Interface chemistry of an antibody Fv designed against ribosomal protein bS16c

The target is small ribosomal subunit protein bS16c from Thalassiosira pseudonana: MLKLRLKRNGRKRQPAYRLVIMESTTRRNGRPVDEVGYYNPITKESYFNKEKIVKWLSYGVQPTETVFQLLKKSNLIEI

The starting Fv comprises heavy-chain (HC) and light-chain (LC) variable domains: VH: QVQLQESGPGLVKPSETLSLTCTVSGFSLRFSLWHWVRQAPGKGLEWLGVITFSEKTYYNTPFTSRLTISVDTSKNQFSLKLSSVTAADTAVYYCARQDVRGDWHWGQGTLVTVSS VL: EIVLTQSPDFQSVTPKEKVTITCRASQSVSYALHWYQQKPDQSPKLLIKHASKLVSGIPSRFSGSGSGTDFTLTINSLEAEDAATYYCQQHNDYPTTFGQGTKLEIK

Here is the predicted structure of the unmutated complex.
Amino acid sequence: MLKLRLKRNGRKRQPAYRLVIMESTTRRNGRPVDEVGYYNPITKESYFNKEKIVKWLSYGVQPTETVFQLLKKSNLIEI
Amino acid sequence: QVQLQESGPGLVKPSETLSLTCTVSGFSLRFSLWHWVRQAPGKGLEWLGVITFSEKTYYNTPFTSRLTISVDTSKNQFSLKLSSVTAADTAVYYCARQDVRGDWHWGQGTLVTVSS
Amino acid sequence: EIVLTQSPDFQSVTPKEKVTITCRASQSVSYALHWYQQKPDQSPKLLIKHASKLVSGIPSRFSGSGSGTDFTLTINSLEAEDAATYYCQQHNDYPTTFGQGTKLEIK
Repeated sequence: MLKLRLKRNGRKRQPAYRLVIMESTTRRNGRPVDEVGYYNPITKESYFNKEKIVKWLSYGVQPTETVFQLLKKSNLIEI
Repeated sequence: QVQLQESGPGLVKPSETLSLTCTVSGFSLRFSLWHWVRQAPGKGLEWLGVITFSEKTYYNTPFTSRLTISVDTSKNQFSLKLSSVTAADTAVYYCARQDVRGDWHWGQGTLVTVSS
Repeated sequence: EIVLTQSPDFQSVTPKEKVTITCRASQSVSYALHWYQQKPDQSPKLLIKHASKLVSGIPSRFSGSGSGTDFTLTINSLEAEDAATYYCQQHNDYPTTFGQGTKLEIK
């Protein structure tokens, strides 16, 4: 089952997150199926590829709760 | 508020095709997953399958040769067809929506009896 | 296929007591487990999502815990209206599967 989740970009002093599509059974350091954006909580910079995100969601990919709140706050998903 | 309502014949003869429709009212979400689940009298819940907005389907293994799930987005409906039915297919049939939060929203269910 | 085994199958319980129902998965489902309540002639009602998150409108006497293969539904101070059959459901993998159910009755 595929998930839309945040994955840490692995820098010791400058954490940033990639927004990725991953299998629910993939190990923590496993390779994502696709990357659809990023979010830096320190600089508040973000990028969300709306076209990719909408496409993956229409295929039934489930966002984590954290990602759902980010997408809702950014008005990327219409309810 | 999204509401789900199952409809279809309550009685189906053996060897025929069971056909049900789930009508969605309220807001229809393009990112929802549309499930069918059944429950034989006095028994537990059995998942049948799911259709996505992109019309991709996943069927439970015992049903792959007999089950078709389809969607008609113009009517806000999704449908179940189960071919070659027997008495073992007698059950309450539920449609359910899984939203983007992972929450499940169930219809009220409809009893289908397979009998000659 | 991931098999969910609930325990107990049946329990008769006195009001105000604490009730514990367990669900064991044949392989890890992470936190991808729901708990439902079903009363006769009704559709299943979602109580707990994602192992431990209480659904809005559900009384706080219901709680869930666990991850991986071992999960618990707890009813703290049972009410008469809680007499029902309870099911766990895993949604980690297709096919999504349900436990066999636990029937609670009031003494």

The site combines the target's N-terminal M1, L2 and K3, its E23 and S24, a helix-and-loop stretch from V54 to K72, and the C-terminal I77 and I79. Binder residues carry the prefix HC or LC, unprefixed residues are the target's, and numbering is sequential along each chain. All structures and binding effects described here are computed rather than measured.

Round 1. HC R30V and HC F31I in CDR-H1 join HC F53Y in CDR-H2. The starting design has no reliable pose from which to read contacts. Predicted binding is unchanged and poor, and the start remains the running best.

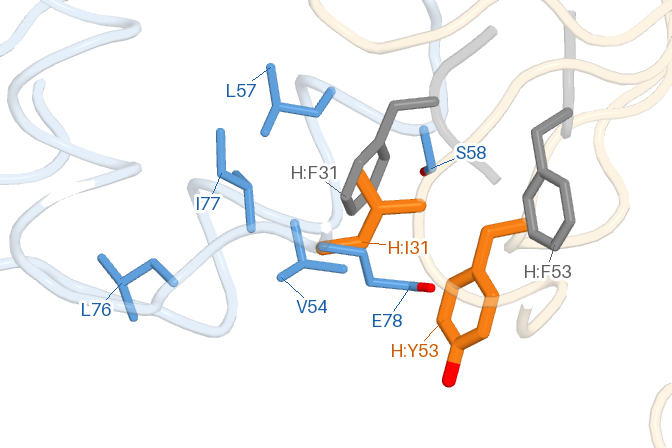
HC F31I and HC F53Y near target V54, L57, S58 and I77, with old side chains gray, new ones orange and target residues blue. In every panel, a dashed line is a polar contact in that particular model; the description keeps to bonds found in a majority of the models.

Round 2. HC F31Y, HC S54D and HC R101G alter all three heavy-chain loops, again at positions without assignable contacts. The mutations leave predicted binding unchanged. No dependable pose emerges, and none is kept.

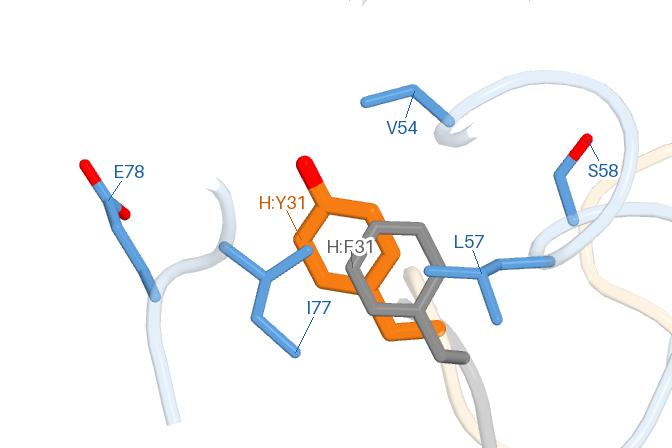
HC F31Y near target V54, L57, S58 and I77.

Round 3. HC L33S in CDR-H1, HC S54M in CDR-H2 and LC N92F in CDR-L3 are applied to the same unplaced start. Predicted binding is unchanged. The placement stays uncertain, and the start is retained.

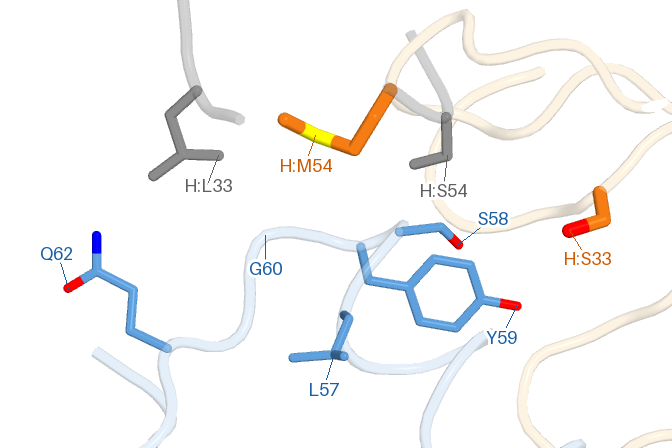
HC S54M and HC L33S beside target S58, Y59, G60 and Q62.

Round 4. HC F31Y returns, with HC V100I in CDR-H3 and LC N92E, all replacing residues without defined contacts. Predicted binding is improved, and this design becomes the running best. HC Y31 rests against V54, L57 and I77, HC I100 meets L57, P63 and F68, and LC E92 grazes M1 and S24. The larger isoleucine may fill the nonpolar patch better, but its share is not isolated, and the tyrosine was insufficient in round 2.

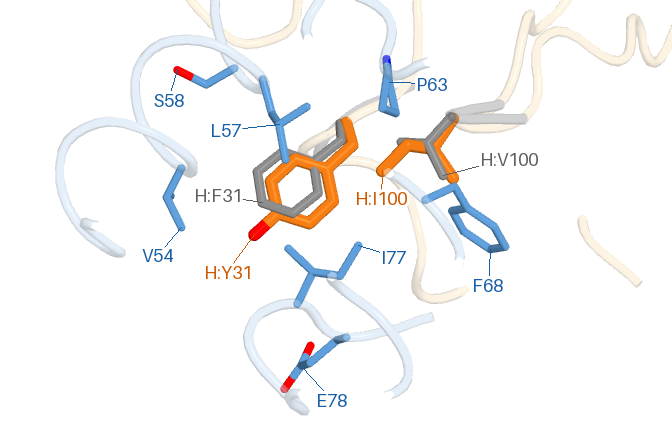
HC V100I and HC F31Y among target V54, L57, P63, F68 and I77.

Round 5. HC L33Q replaces a leucine lying against G60 and Q62, while HC K56R in CDR-H2 replaces a lysine touching Y59. With predicted binding essentially unchanged, neither is kept. HC Q33 hydrogen-bonds to the G60 backbone, HC R56 stays on Y59, and bonds to S58 and Q62 appear elsewhere. These may merely repay the cost of removing polar groups from water.

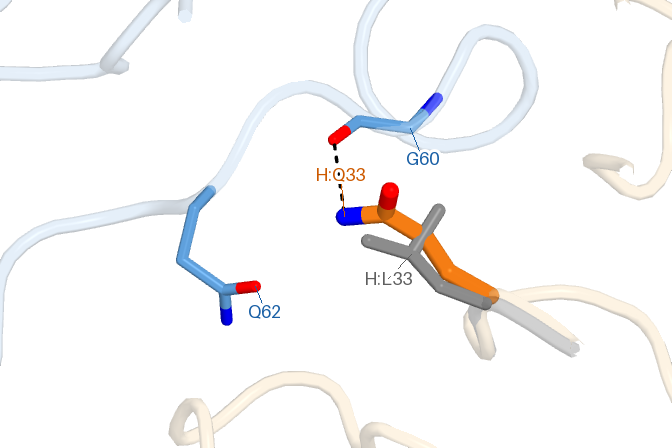
HC L33Q beside target G60 and Q62.

Round 6. HC L33Q, at the G60 and Q62 contact, is now paired with HC T52D in CDR-H2, where threonine touches Y59 and G60. The pair improves predicted binding and enters the running best. The pose shifts: HC D52 lies against M1, and HC Q33 bonds to the G60 backbone while touching Q62. Hydrogen bonding to S58 passes from HC S54 to HC R30 and the HC Y31 backbone, and HC I100 leaves F68. Comparison with round 5 suggests that aspartate, perhaps together with glutamine, favors this arrangement.

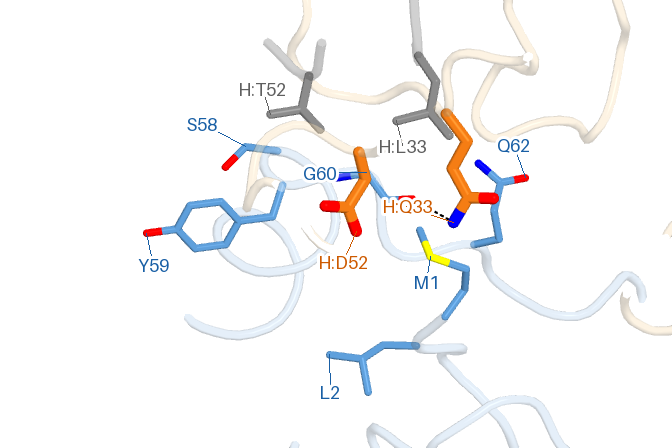
HC L33Q and HC T52D with target M1, Y59, G60 and Q62.

Round 7. HC R30S shortens the arginine bonded to S58, HC S54G removes a side chain touching Y59, and LC Y31D alters a CDR-L1 residue with no persistent contact. Predicted binding is sharply reduced, and the mutations are discarded. No reliable pose remains. Lost support around S58 and Y59 is a plausible cause, although the added light-chain charge could also contribute.

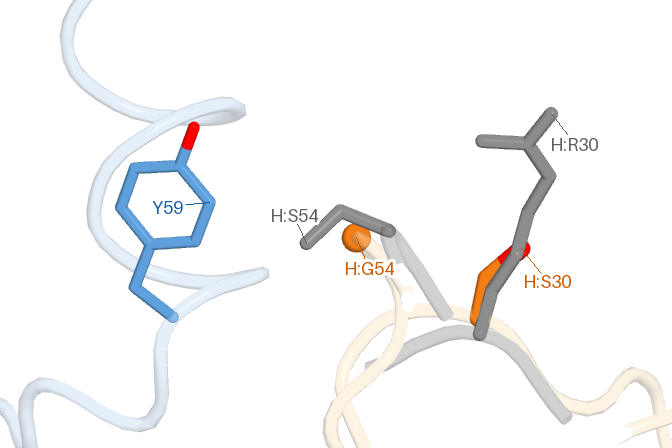
HC S54G and HC R30S near target Y59, with the old binder overlaid on the new pose.

Round 8. HC D52T restores threonine at the M1 contact, and HC S54G again replaces the serine on Y59. Predicted binding is probably reduced, so the running best stands. In a shifted pose, HC T52 returns to Y59 and G60, and HC G54 bonds backbone to backbone with S58. HC R30 trades S58 for a salt bridge to E78, and HC Y31 loses its backbone bond to S58. This appears to undo part of the round 6 rearrangement.

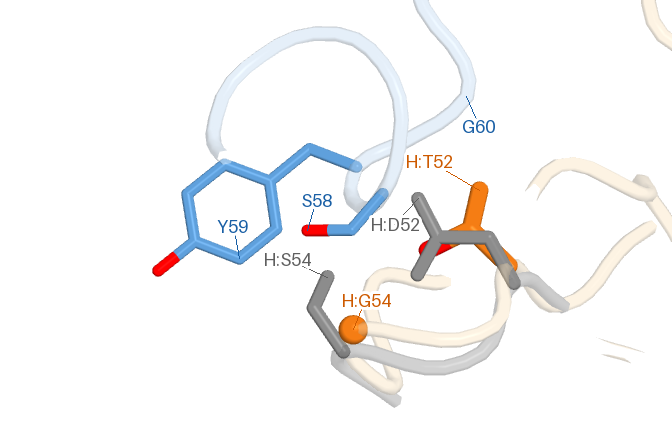
HC D52T and HC S54G near target S58, Y59 and G60, with the old binder overlaid on the new pose.

Round 9. HC D52T and HC S54G, at the M1 and Y59 contacts, are joined by LC E92M, where the glutamate's backbone bonds to K3. Here predicted binding is greatly reduced, the pose becomes uncertain, and nothing is kept. Only LC E92M separates this design from that of round 8, implicating it in this background. A backbone bond does not readily explain the side-chain preference.

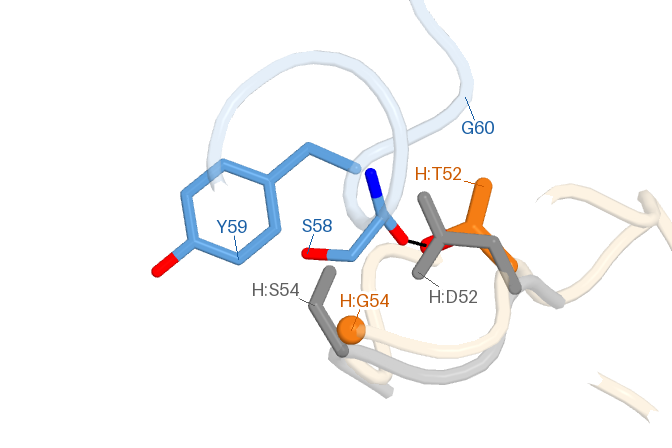
HC D52T and HC S54G beside target S58, Y59 and G60, with the old binder superposed on the new pose.

Round 10. HC T57Y replaces a CDR-H2 threonine grazing M1, and HC Q98Y a CDR-H3 glutamine resting on Q62. The result is reduced predicted binding, and both are dropped. HC Y57 finds no lasting partner, while HC Y98 keeps the Q62 contact. Despite extra packing elsewhere, hydrogen bonds to Y59, G60 and Q62 disappear, suggesting that the added bulk disturbs their geometry.

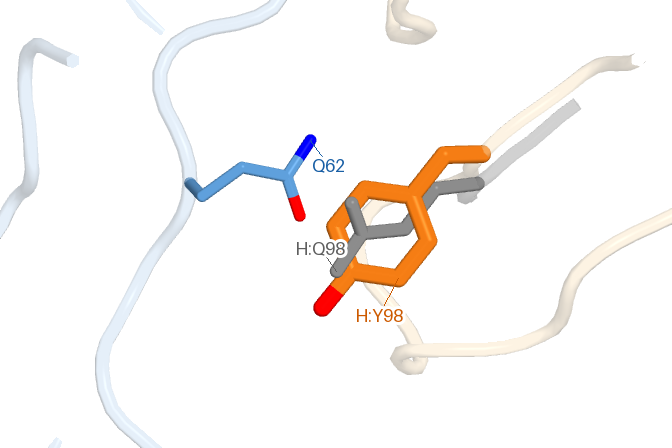
HC Q98Y beside target Q62.

Round 11. HC I51W in CDR-H2 and HC G102L in CDR-H3 enlarge residues that only brush M1 and Q62, respectively. Predicted binding is strongly reduced, leaving the running best in place. The Fv cannot be placed reliably, perhaps because the larger residues distort the loops.

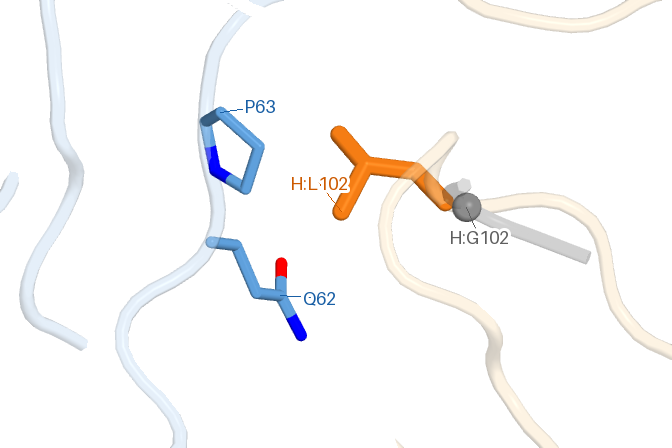
HC G102L near target Q62 and P63.

Round 12. HC Y31F removes the hydroxyl from a residue touching L57 and S58, and HC Q33N shortens the glutamine that bonds to G60 and touches Q62. Together they greatly reduce predicted binding and are rejected. No dependable pose survives. Asparagine may fall short of the G60 backbone; the contacts offer no clear role for the tyrosine hydroxyl, since HC Y31 bonds to S58 through its backbone.

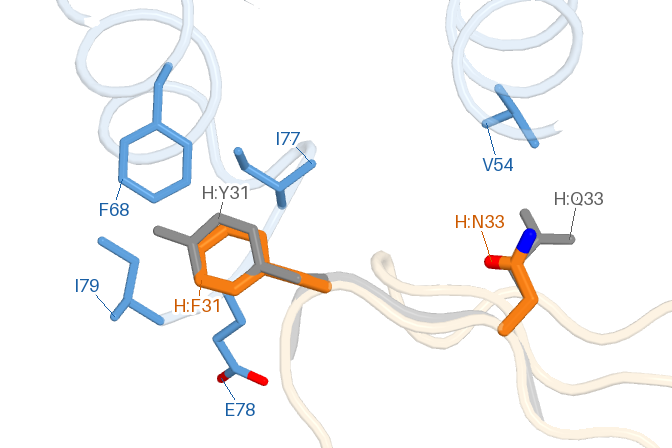
HC Y31F and HC Q33N with target V54, F68, I77 and I79, with the old binder overlaid on the new pose.

Round 13. HC K56I replaces a lysine that touches M1 and L2 and forms a salt bridge with E23. HC D99H alters a CDR-H3 residue whose backbone bonds to Q62. Predicted binding is much reduced, and neither is retained. The pose is unresolved, but isoleucine cannot pair with E23, and histidine might also reshape its loop.

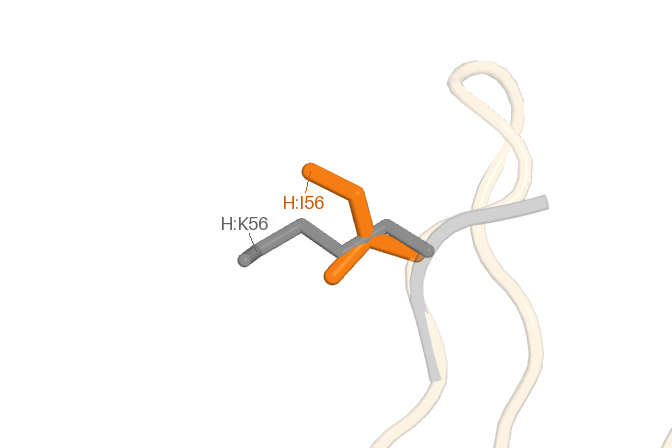
HC K56I, with the old binder overlaid on the new pose and no target residue near enough to draw.

Round 14. HC F53L replaces a phenylalanine that rests on Y59 and bonds to it backbone to backbone, while HC K56R revisits the lysine at M1, L2 and E23. Predicted binding is improved, giving a new running best. HC L53 preserves the Y59 interactions, and HC R56 keeps L2 and the E23 salt bridge. HC Q33 gains M1 and HC I100 regains F68, although HC R30 loses its hydrogen bond to S58. A better overall fit seems likely, but neither mutation can be credited alone.

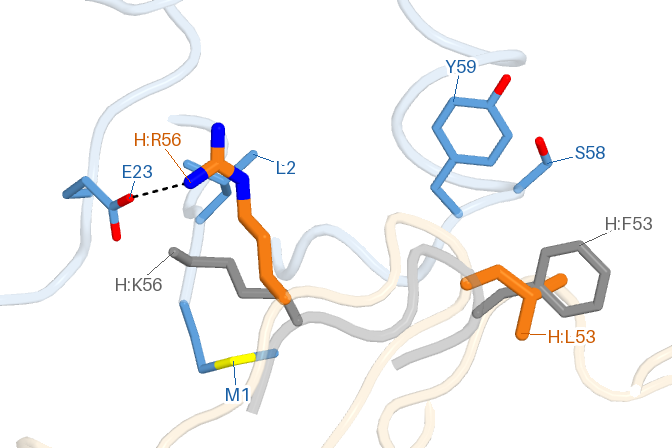
HC K56R and HC F53L with target M1, L2, E23 and Y59.

Round 15. HC R30S, HC S32P and HC D52P replace residues that respectively touch S58, skim Y59 and G60, and lie against M1. Predicted binding is severely reduced, and the set is discarded. No reliable pose is found. Proline restricts the backbone and lacks an amide hydrogen, so it may disrupt the neighboring bonds of CDR-H1 and CDR-H2.

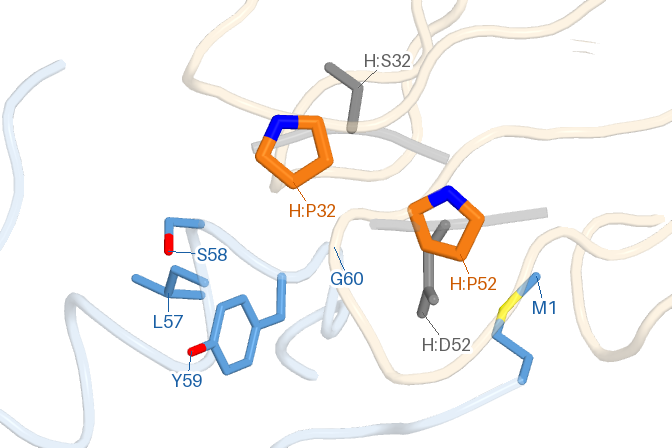
HC S32P and HC D52P near target M1, S58, Y59 and G60.

Round 16. HC Y58V shrinks a CDR-H2 residue on M1, and HC I100V trims the isoleucine on P63 and F68. These mutations reduce predicted binding and are not carried forward. HC V58 still meets M1, but HC V100 only grazes Q62, P63 and F68, and HC R56 loses its salt bridge to E23. Looser packing and the lost charge pair may both contribute.

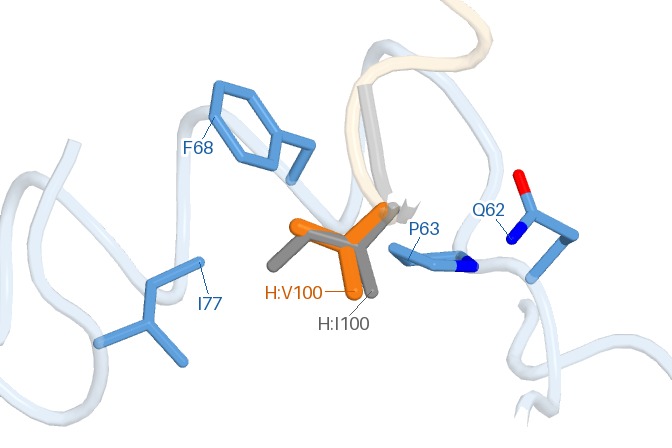
HC I100V beside target Q62, P63, F68 and I77.

Round 17. HC S54V replaces the serine on Y59. HC R101I replaces a CDR-H3 arginine that lies against F68 and I79 and bonds to the I79 backbone, close to the like-charged K72. Predicted binding is greatly reduced, and the running best holds. The pose becomes uncertain. Any relief of repulsion may be outweighed by losing the arginine's reach and hydrogen bond, or by crowding from the branched valine.

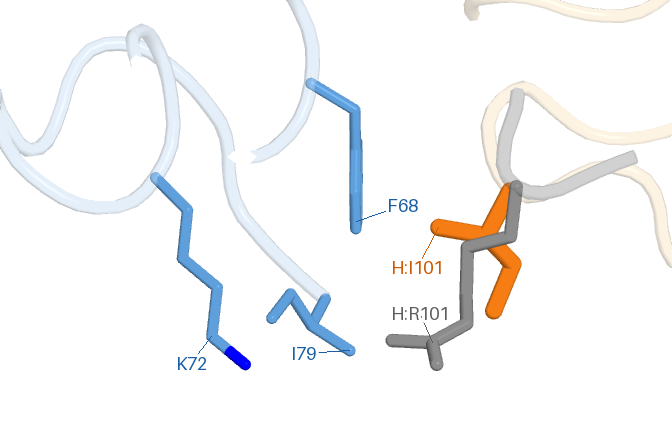
HC R101I near target F68, K72 and I79.

The best design overall is that of round 14, carrying HC F31Y, HC L33Q, HC T52D, HC F53L, HC K56R, HC V100I and LC N92E. Its predicted binding is greatly improved over the start, with moderate confidence in the modelled interface.

Its sequence is: VH: QVQLQESGPGLVKPSETLSLTCTVSGFSLRYSQWHWVRQAPGKGLEWLGVIDLSERTYYNTPFTSRLTISVDTSKNQFSLKLSSVTAADTAVYYCARQDIRGDWHWGQGTLVTVSS VL: EIVLTQSPDFQSVTPKEKVTITCRASQSVSYALHWYQQKPDQSPKLLIKHASKLVSGIPSRFSGSGSGTDFTLTINSLEAEDAATYYCQQHEDYPTTFGQGTKLEIK

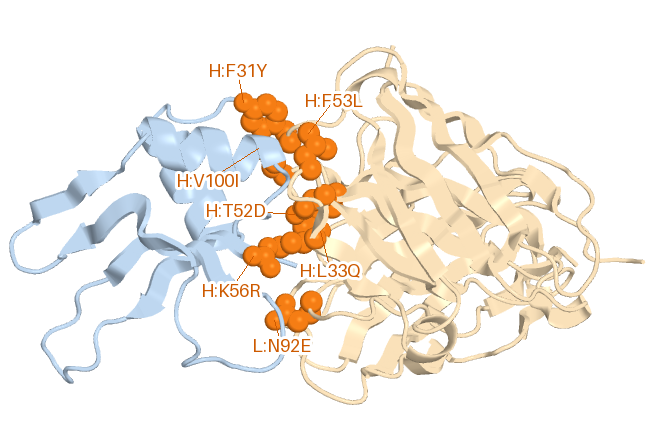
The final complex, with the target pale blue, the binder pale orange and side chains differing from the start as orange spheres.

The predictions favor a binder that hydrogen-bonds along the target's S58 to Q62 segment and covers the nonpolar surfaces on either side. The backbones of HC Y31, HC L53 and HC D99 engage S58, Y59 and Q62, while the side chain of HC Q33 reaches the G60 backbone. The aromatic HC Y31 also covers L57, the aliphatic HC L53 and small HC S54 meet Y59, and the long HC R30 rests on S58.

On one flank, the favored residues are a hydrophobic HC I100 large enough to reach P63 and F68, and a long, hydrogen-bonding HC R101 at F68 and I79, with LC K53 pairing with E65. On the other, HC V50, HC D52, HC Y58 and LC Y94 surround M1, and the positive HC R56 pairs with E23. LC E92 is preferred to methionine in the one background that separates them.

The predictions disfavor designs with prolines in CDR-H1 and CDR-H2, extra bulk at HC positions 51, 57, 98 and 102, shorter side chains at HC 30, 33, 58 and 100, or isoleucine in place of the basic residues at HC 56 and 101. Because these mutations occur in groups, the preferences at individual positions remain inferences.